Target, the bacterial protein YunG: MDHVQRKQIYEALIKSWSIETSSKWTIENPAKGQCGVTALVVQDIYGGEIKKTKVRKAWHFYNFIDGQRFDFTEAQFNEKLNYMDIESNREEAFADTNEKQYSMLKKKITKELKLSFDS

Starting design, a 68-residue minibinder: MTEEELKKLAKIIRNNVDALIAEAEDFVRRFVKENGNMKELIREVAKIDRVAGFYLRRFLRRIFRRRQ

Here is the predicted structure of the unmutated complex.
Amino acid sequence: MDHVQRKQIYEALIKSWSIETSSKWTIENPAKGQCGVTALVVQDIYGGEIKKTKVRKAWHFYNFIDGQRFDFTEAQFNEKLNYMDIESNREEAFADTNEKQYSMLKKKITKELKLSFDS
Amino acid sequence: MTEEELKKLAKIIRNNVDALIAEAEDFVRRFVKENGNMKELIREVAKIDRVAGFYLRRFLRRIFRRRQ
Repeated sequence: MDHVQRKQIYEALIKSWSIETSSKWTIENPAKGQCGVTALVVQDIYGGEIKKTKVRKAWHFYNFIDGQRFDFTEAQFNEKLNYMDIESNREEAFADTNEKQYSMLKKKITKELKLSFDS
Repeated sequence: MTEEELKKLAKIIRNNVDALIAEAEDFVRRFVKENGNMKELIREVAKIDRVAGFYLRRFLRRIFRRRQ
């Protein structure tokens, strides 16, 4: 994933996250509760692996693409993360979300990426 | 803070995140002191520009991350 692609997907995610993609969403912390659903959608688009680390008492999911870590939802946390890069998968990440939230993020991200290419 | 000041902040954040970290710290700290609430500042900026609000939250977390 090159620098332009990373910026495009990141800003598209920020615009796409909503209460419909996570019940914990707020306008000031839009990535809150979005890590599982985001890891799934990013993997759908760019492939790669889903990995996880422990944050307090919960698992935090993120992407590894071409051997590089991409944690698009890191900003939801107020503390610095300790990335353990534990192997994970789509089933574990999906347990953190549901079909409605996942379908909604897929729909919104596709729309936002399309708008980015048209400018 | 006025809407014009919030718009200026959002533009600065959006366009200059990597280049402004050192230079913007005093500016953002003054805005936070005037509003008295970082959460409310982030909320108001995000209402104008979602991406700018997100970057503001990320920037403020970096500045204050080492408090504990």

The site on YunG combines a helical face (Y10, E11, I14, K15), a loop region (W17 and I27 to P30) and a stretch running from helix into loop (E74 to K80). In the starting design, binder helix 3 lies against target I27 and E28, while helix 4 spans the hydrophobic patch around target I14 and reaches target E74 to N78. All structures and outcomes here are computed predictions, not measurements, and real binding may differ.

Substitutions are always in the binder. Each design is made from, and compared with, the best design so far, called the template.

## Design 1: K39R, A46I, R61H

The predicted outcome of K39R, A46I and R61H is a loss of binding to the target. In the template, binder K39 forms a salt bridge with target E28, A46 rests on target I27, and R61 pairs with target E74 while hydrogen bonding to the backbone of A75 and F77. The variant cannot be placed reliably, so its contacts are unknown. A shorter, mostly neutral histidine is unlikely to replace the arginine, although any of the substitutions could be responsible. The starting design remains the template.

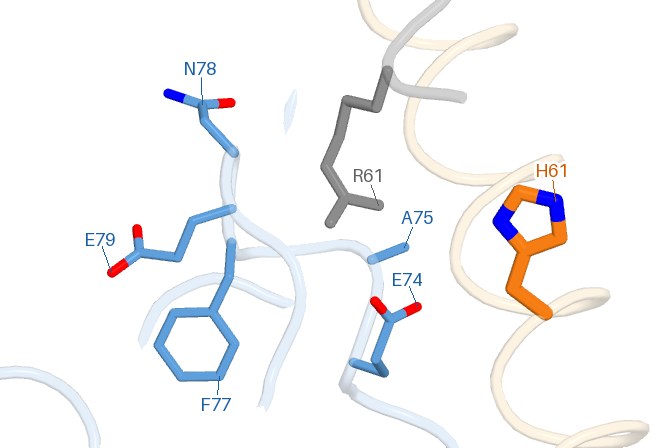
R61H overlaid on the template pose near target E74, A75, F77, N78 and E79, with the old side chain gray, the new one orange and target residues blue. Dashes in these pictures mark polar contacts in a single prediction; some don't hold up in repeat predictions, and the text doesn't count them.

## Design 2: R57E, R61Y, R65H

As far as binding the target goes, R57E with R61Y and R65H is predicted to be detrimental. Binder R57 normally lies against target N29 and hydrogen bonds to N78 and the backbone of A75 and Q76. Binder R61 engages the same stretch, which R65 only grazes. No dependable binding mode emerges for the variant, plausibly because glutamate cannot donate these hydrogen bonds and the helix loses positive charge facing an acidic surface. The template is kept.

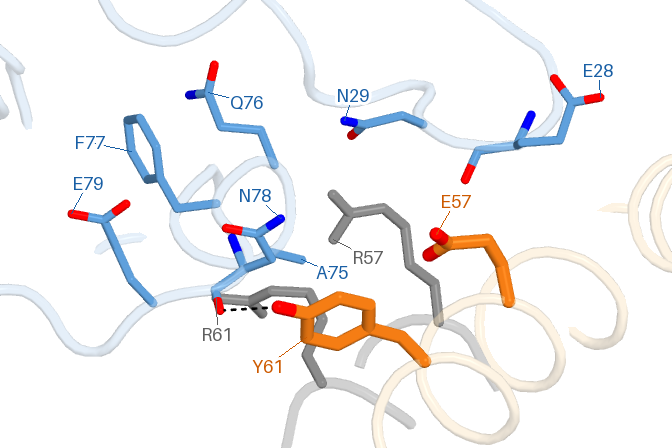
R57E and R61Y with target E28, N29 and A75 to E79.

## Design 3: I13V

With I13V, the modelled hold of the binder on the target is essentially unchanged. Neither side chain at this helix 1 position makes a lasting contact with YunG. Binder R43 stops packing against target E28 but keeps its salt bridge, at no evident cost. The substitution is not carried forward.

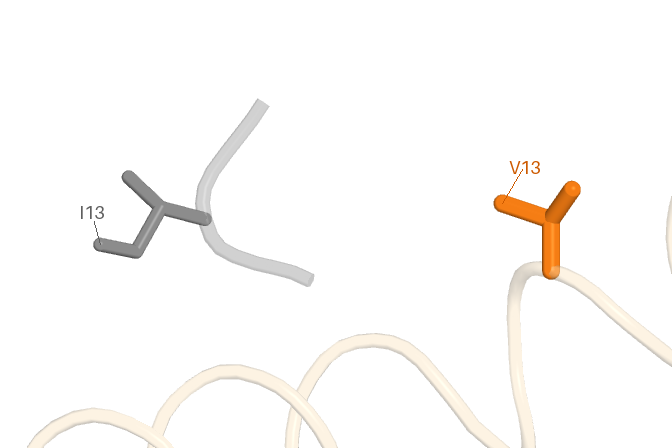
I13V, with the template overlaid on the new pose and no target residue near enough to draw.

## Design 4: R14M, R43L, F54R

The variant carrying R14M, R43L and F54R behaves in the prediction as a compromised binder. In the template, binder R14 has no stable partner on the target, R43 forms a salt bridge with target E28, and F54 sits among target Y10, I14, W17, P30 and A75. The position of the variant is uncertain. A charge in that hydrophobic patch and the removal of a salt bridge are both likely liabilities, and the substitutions are dropped.

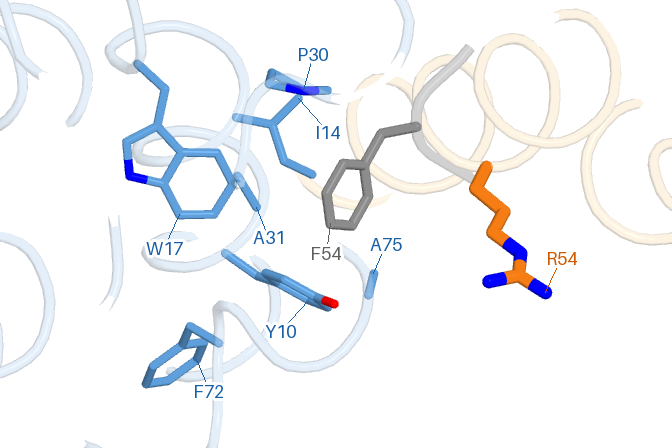
F54R overlaid on the template pose, with target Y10, I14, W17, P30, A31, F72 and A75.

## Design 5: R43F, A46R, R57V

Versus the template, the variant with R43F, A46R and R57V is predicted to be the weaker binder. It finds no well-defined placement. Phenylalanine cannot reproduce the salt bridge from binder R43 to target E28, nor valine the side-chain hydrogen bonds of R57, and an arginine at 46 may crowd target I27. These effects cannot be separated, and the template stands.

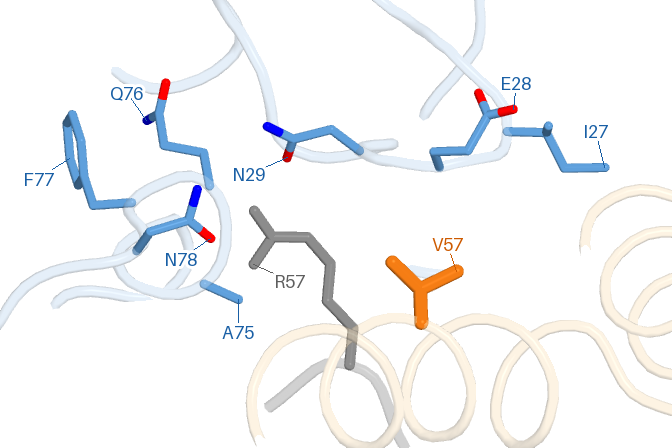
R57V with target I27 to N29 and A75 to N78.

## Design 6: V17P

The computed outcome of V17P is a large gain in binding to the target. Position 17 lies in a binder loop, where neither valine nor proline keeps contact with YunG. Elsewhere, binder R65 gains a hydrogen bond to the backbone of target E79, and R61 loses its bond to the backbone of target A75. This exchange hardly explains so large an effect. Proline restricts backbone rotation and may steady the loop, and with it the arrangement of the helices. This design becomes the template.

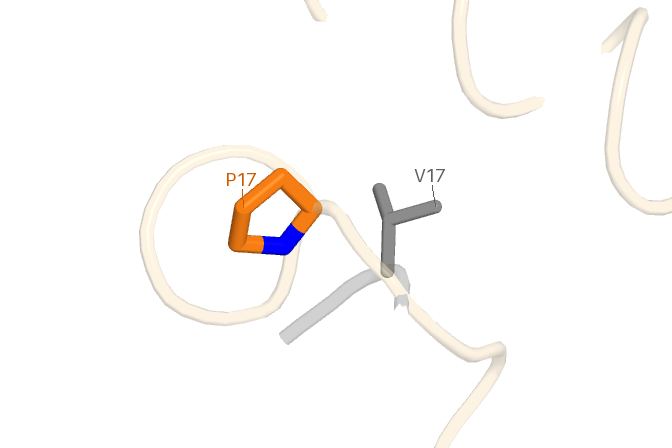
V17P, with no target residue close enough to show.

## Design 7: K39R, A46T, R57Y

For binding to the target, K39R with A46T and R57Y is expected to be strongly detrimental. Binder R39 preserves the salt bridge to target E28, and T46 still meets target I27. Binder Y57, however, only brushes target E28, N29 and A75, without the hydrogen bonds of arginine. Binder R61 and R65 also lose their salt bridges to target E74, and R65 its bond to target E79. New contacts from binder R50 to target K15 and from R58 to target Y10 do not compensate. Position 57 is the likeliest cause, though it is not tested alone. Nothing is carried forward.

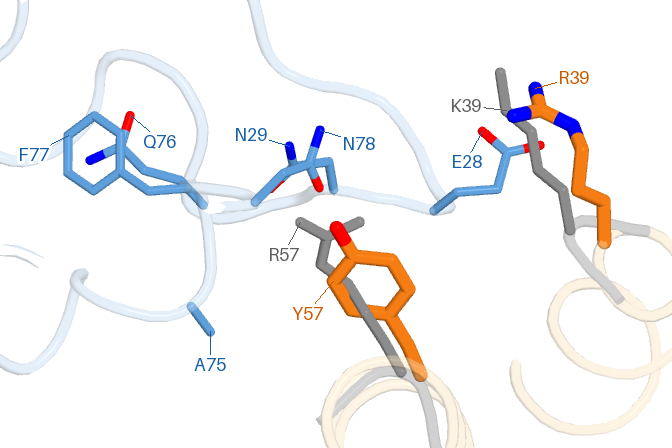
R57Y and K39R with target E28, N29 and A75 to N78.

## Design 8: R43D, F54W, R57T

With R43D, F54W and R57T, the predicted hold on the target loosens sharply. No reliable complex is obtained, so any explanation rests on the template contacts. Aspartate would face the like charge of target E28, tryptophan may be too bulky for the patch around target I14, and threonine is probably too short to reach the backbone of target A75 and Q76. The template is unchanged.

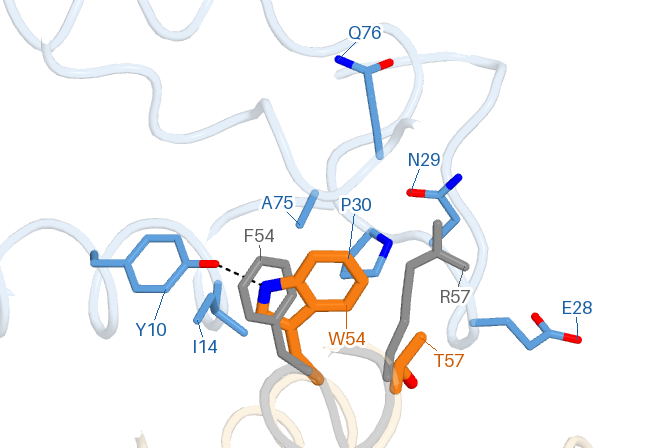
F54W and R57T with target Y10, I14, E28 to P30, A75 and Q76.

## Design 9: R43V, K47Q, F54I

The variant with R43V, K47Q and F54I is modelled as a compromised binder. Binder V43 still touches target I27 and E28 but forms no salt bridge, and Q47 largely withdraws from target I27. Binder I54 keeps target I14 and A75 while giving up Y10, W17 and P30. Binder Y55 gains packing on target Y10, and R61 regains its bond to target A75. The lost charge pair may matter as much as the altered packing, and the design is set aside.

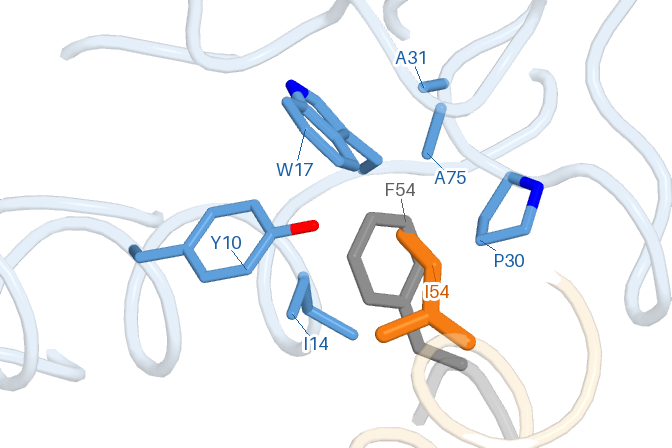
F54I with target Y10, I14, W17, P30, A31 and A75.

## Design 10: F54V

Versus the template, the F54V variant is expected to be the stronger binder. Valine retains target I14 and P30 and releases Y10, W17 and A75, while binder Y55 now packs against target Y10. The aromatic ring is therefore dispensable, and a compact hydrophobic residue may let helix 4 seat more comfortably. The same Y55 contact appears in design 9, so it does not guarantee a gain. F54V enters the template.

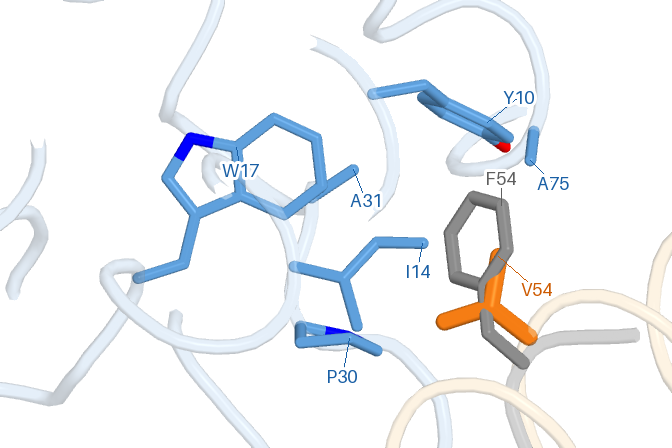
F54V with target Y10, I14, W17, P30, A31 and A75.

## Design 11: A46F, V51N, R65Y

The predicted outcome of A46F, V51N and R65Y is a large loss of binding. In the template, binder A46 meets target I27, and V51 lies against target E11, I14 and K15. Binder R65 pairs with target E74, bonds to the E79 backbone and rests on K80. The variant has no trustworthy placement. Crowding at 46, a polar group against target I14 and removal of the arginine could each contribute. The template is retained.

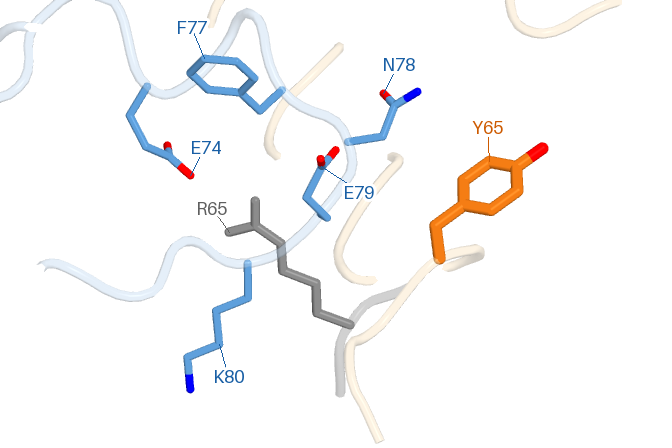
R65Y overlaid on the template pose, with target E74 and F77 to K80.

## Design 12: E3K, L20Y, R58M

As far as computed binding goes, E3K with L20Y and R58M is beneficial. Binder positions 3 and 20 make no persistent target contact before or after, and M58 covers target Y10 and A75 as R58 does. Binder R61 gains a hydrogen bond to the backbone of target E74 and stops packing on A75, while binder K47 leaves target I27. Methionine may suit this nonpolar spot by offering a flexible chain without a charge, but its contribution is not isolated. All three substitutions are carried forward.

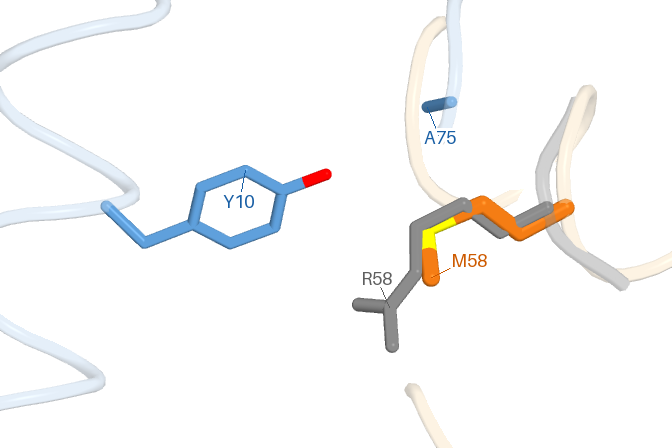
R58M with target Y10 and A75.

## Design 13: R43P, R57K, R61W

With R43P, R57K and R61W, the modelled grip on the target loosens greatly. Binder P43 touches target E28 without a salt bridge and may distort helix 3, where K39 also loses its packing on that glutamate. Binder K57 keeps only the bond to the backbone of target A75. Binder W61 lies against target N78 and E79 but lacks the polar links to E74 and F77. Positive charge alone thus seems unable to reproduce the bonding of arginine at 57. The substitutions are discarded.

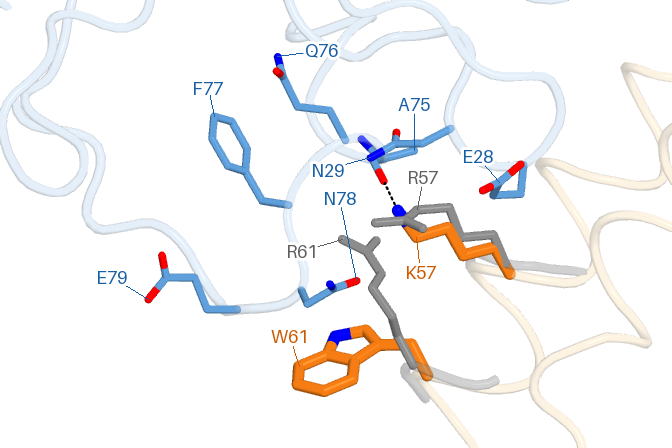
R57K and R61W with target E28, N29 and A75 to E79.

## Design 14: K11A

Variant K11A is predicted to behave as a binder equivalent to the template. Neither residue at this helix 1 position engages YunG consistently, and the interface is unaltered. The template keeps its lysine.

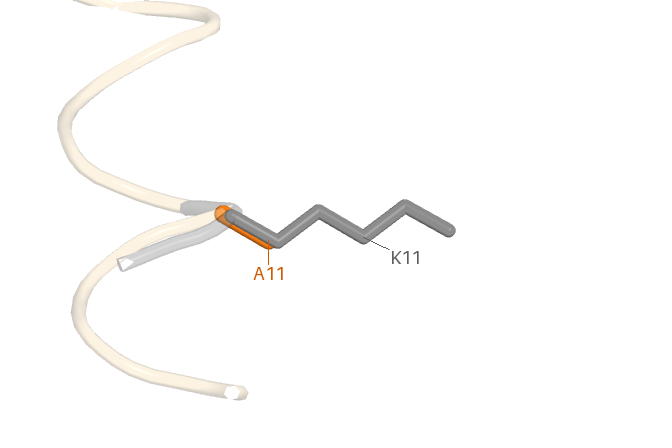
K11A, with no target residue within drawing range.

## Design 15: T2S, M38L, E40S

Versus the template, the variant with T2S, M38L and E40S is expected to be an equally good binder. None of these positions holds a target contact in either form, even though 38 and 40 belong to binder helix 3. The substitutions are not adopted.

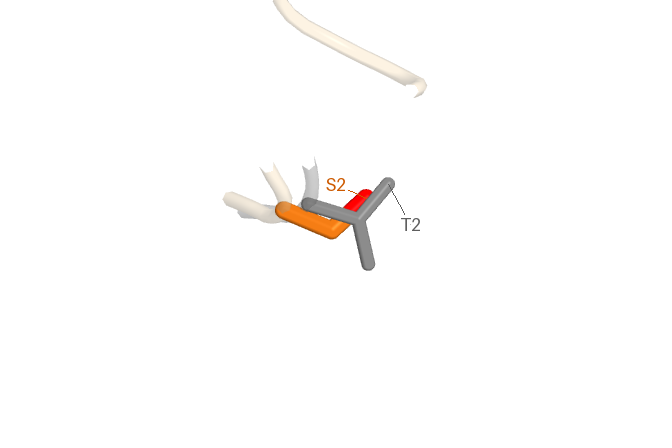
T2S, with no target residue near enough to appear.

## Design 16: I21S, D26A, F64E

The computed outcome of I21S, D26A and F64E is a gain in binding to the target. These binder positions lie in a loop, helix 2 and helix 4, respectively, and none has a regular target contact before or after. Binder R14 no longer sits close to the like charge of target K15. Relief of that repulsion may help, but the contacts do not show which substitution is responsible. All three are kept.

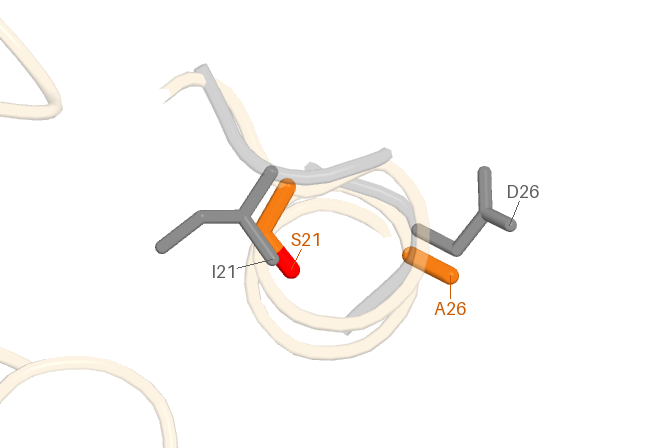
I21S and D26A, with no target residue close enough to draw.

## Final design and target preferences

The best design overall is design 16, which carries E3K, V17P, L20Y, I21S, D26A, F54V, R58M and F64E. Its interface is modelled with confidence, and it is predicted to bind far better than the starting design.

Final sequence: MTKEELKKLAKIIRNNPDAYSAEAEAFVRRFVKENGNMKELIREVAKIDRVAGVYLRMFLRRIERRRQ

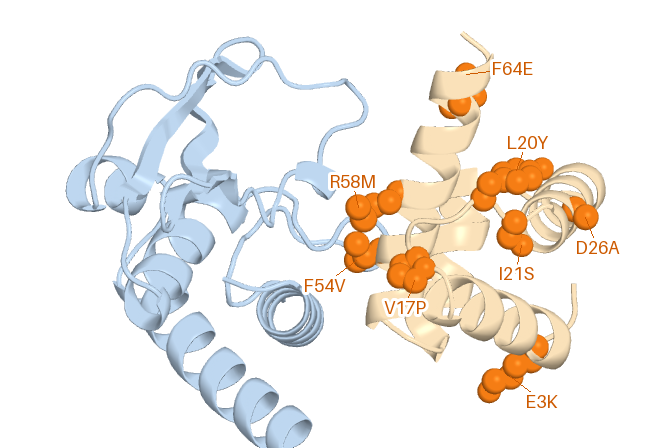
The final complex, with the target pale blue, the binder pale orange and side chains that differ from the start as orange spheres.

The predictions favor a hydrophobic center flanked by positive side chains. At the center, binder V51 and V54 cover target I14, M58 lies on target Y10 and A75, and Y55 packs against target Y10 while hydrogen bonding to E11. Valine is preferred to phenylalanine at 54. Nearby, binder R14 forms a salt bridge with target E11.

On one flank, arginines at binder 57, 61 and 65 donate hydrogen bonds to the target backbone between E74 and E79, and R61 also pairs with the E74 side chain. On the other, binder K39 and R43 form salt bridges with target E28, I42 packs against it, and the small A46 accommodates target I27. Away from the interface, proline at binder position 17 is strongly favored.

The predictions argue against replacing binder R43, R57, R61 or R65, against bulk at 46, against a polar residue at 51, and against charge or added size at 54. These cautions come from combined substitutions, so the cost of each alone remains uncertain.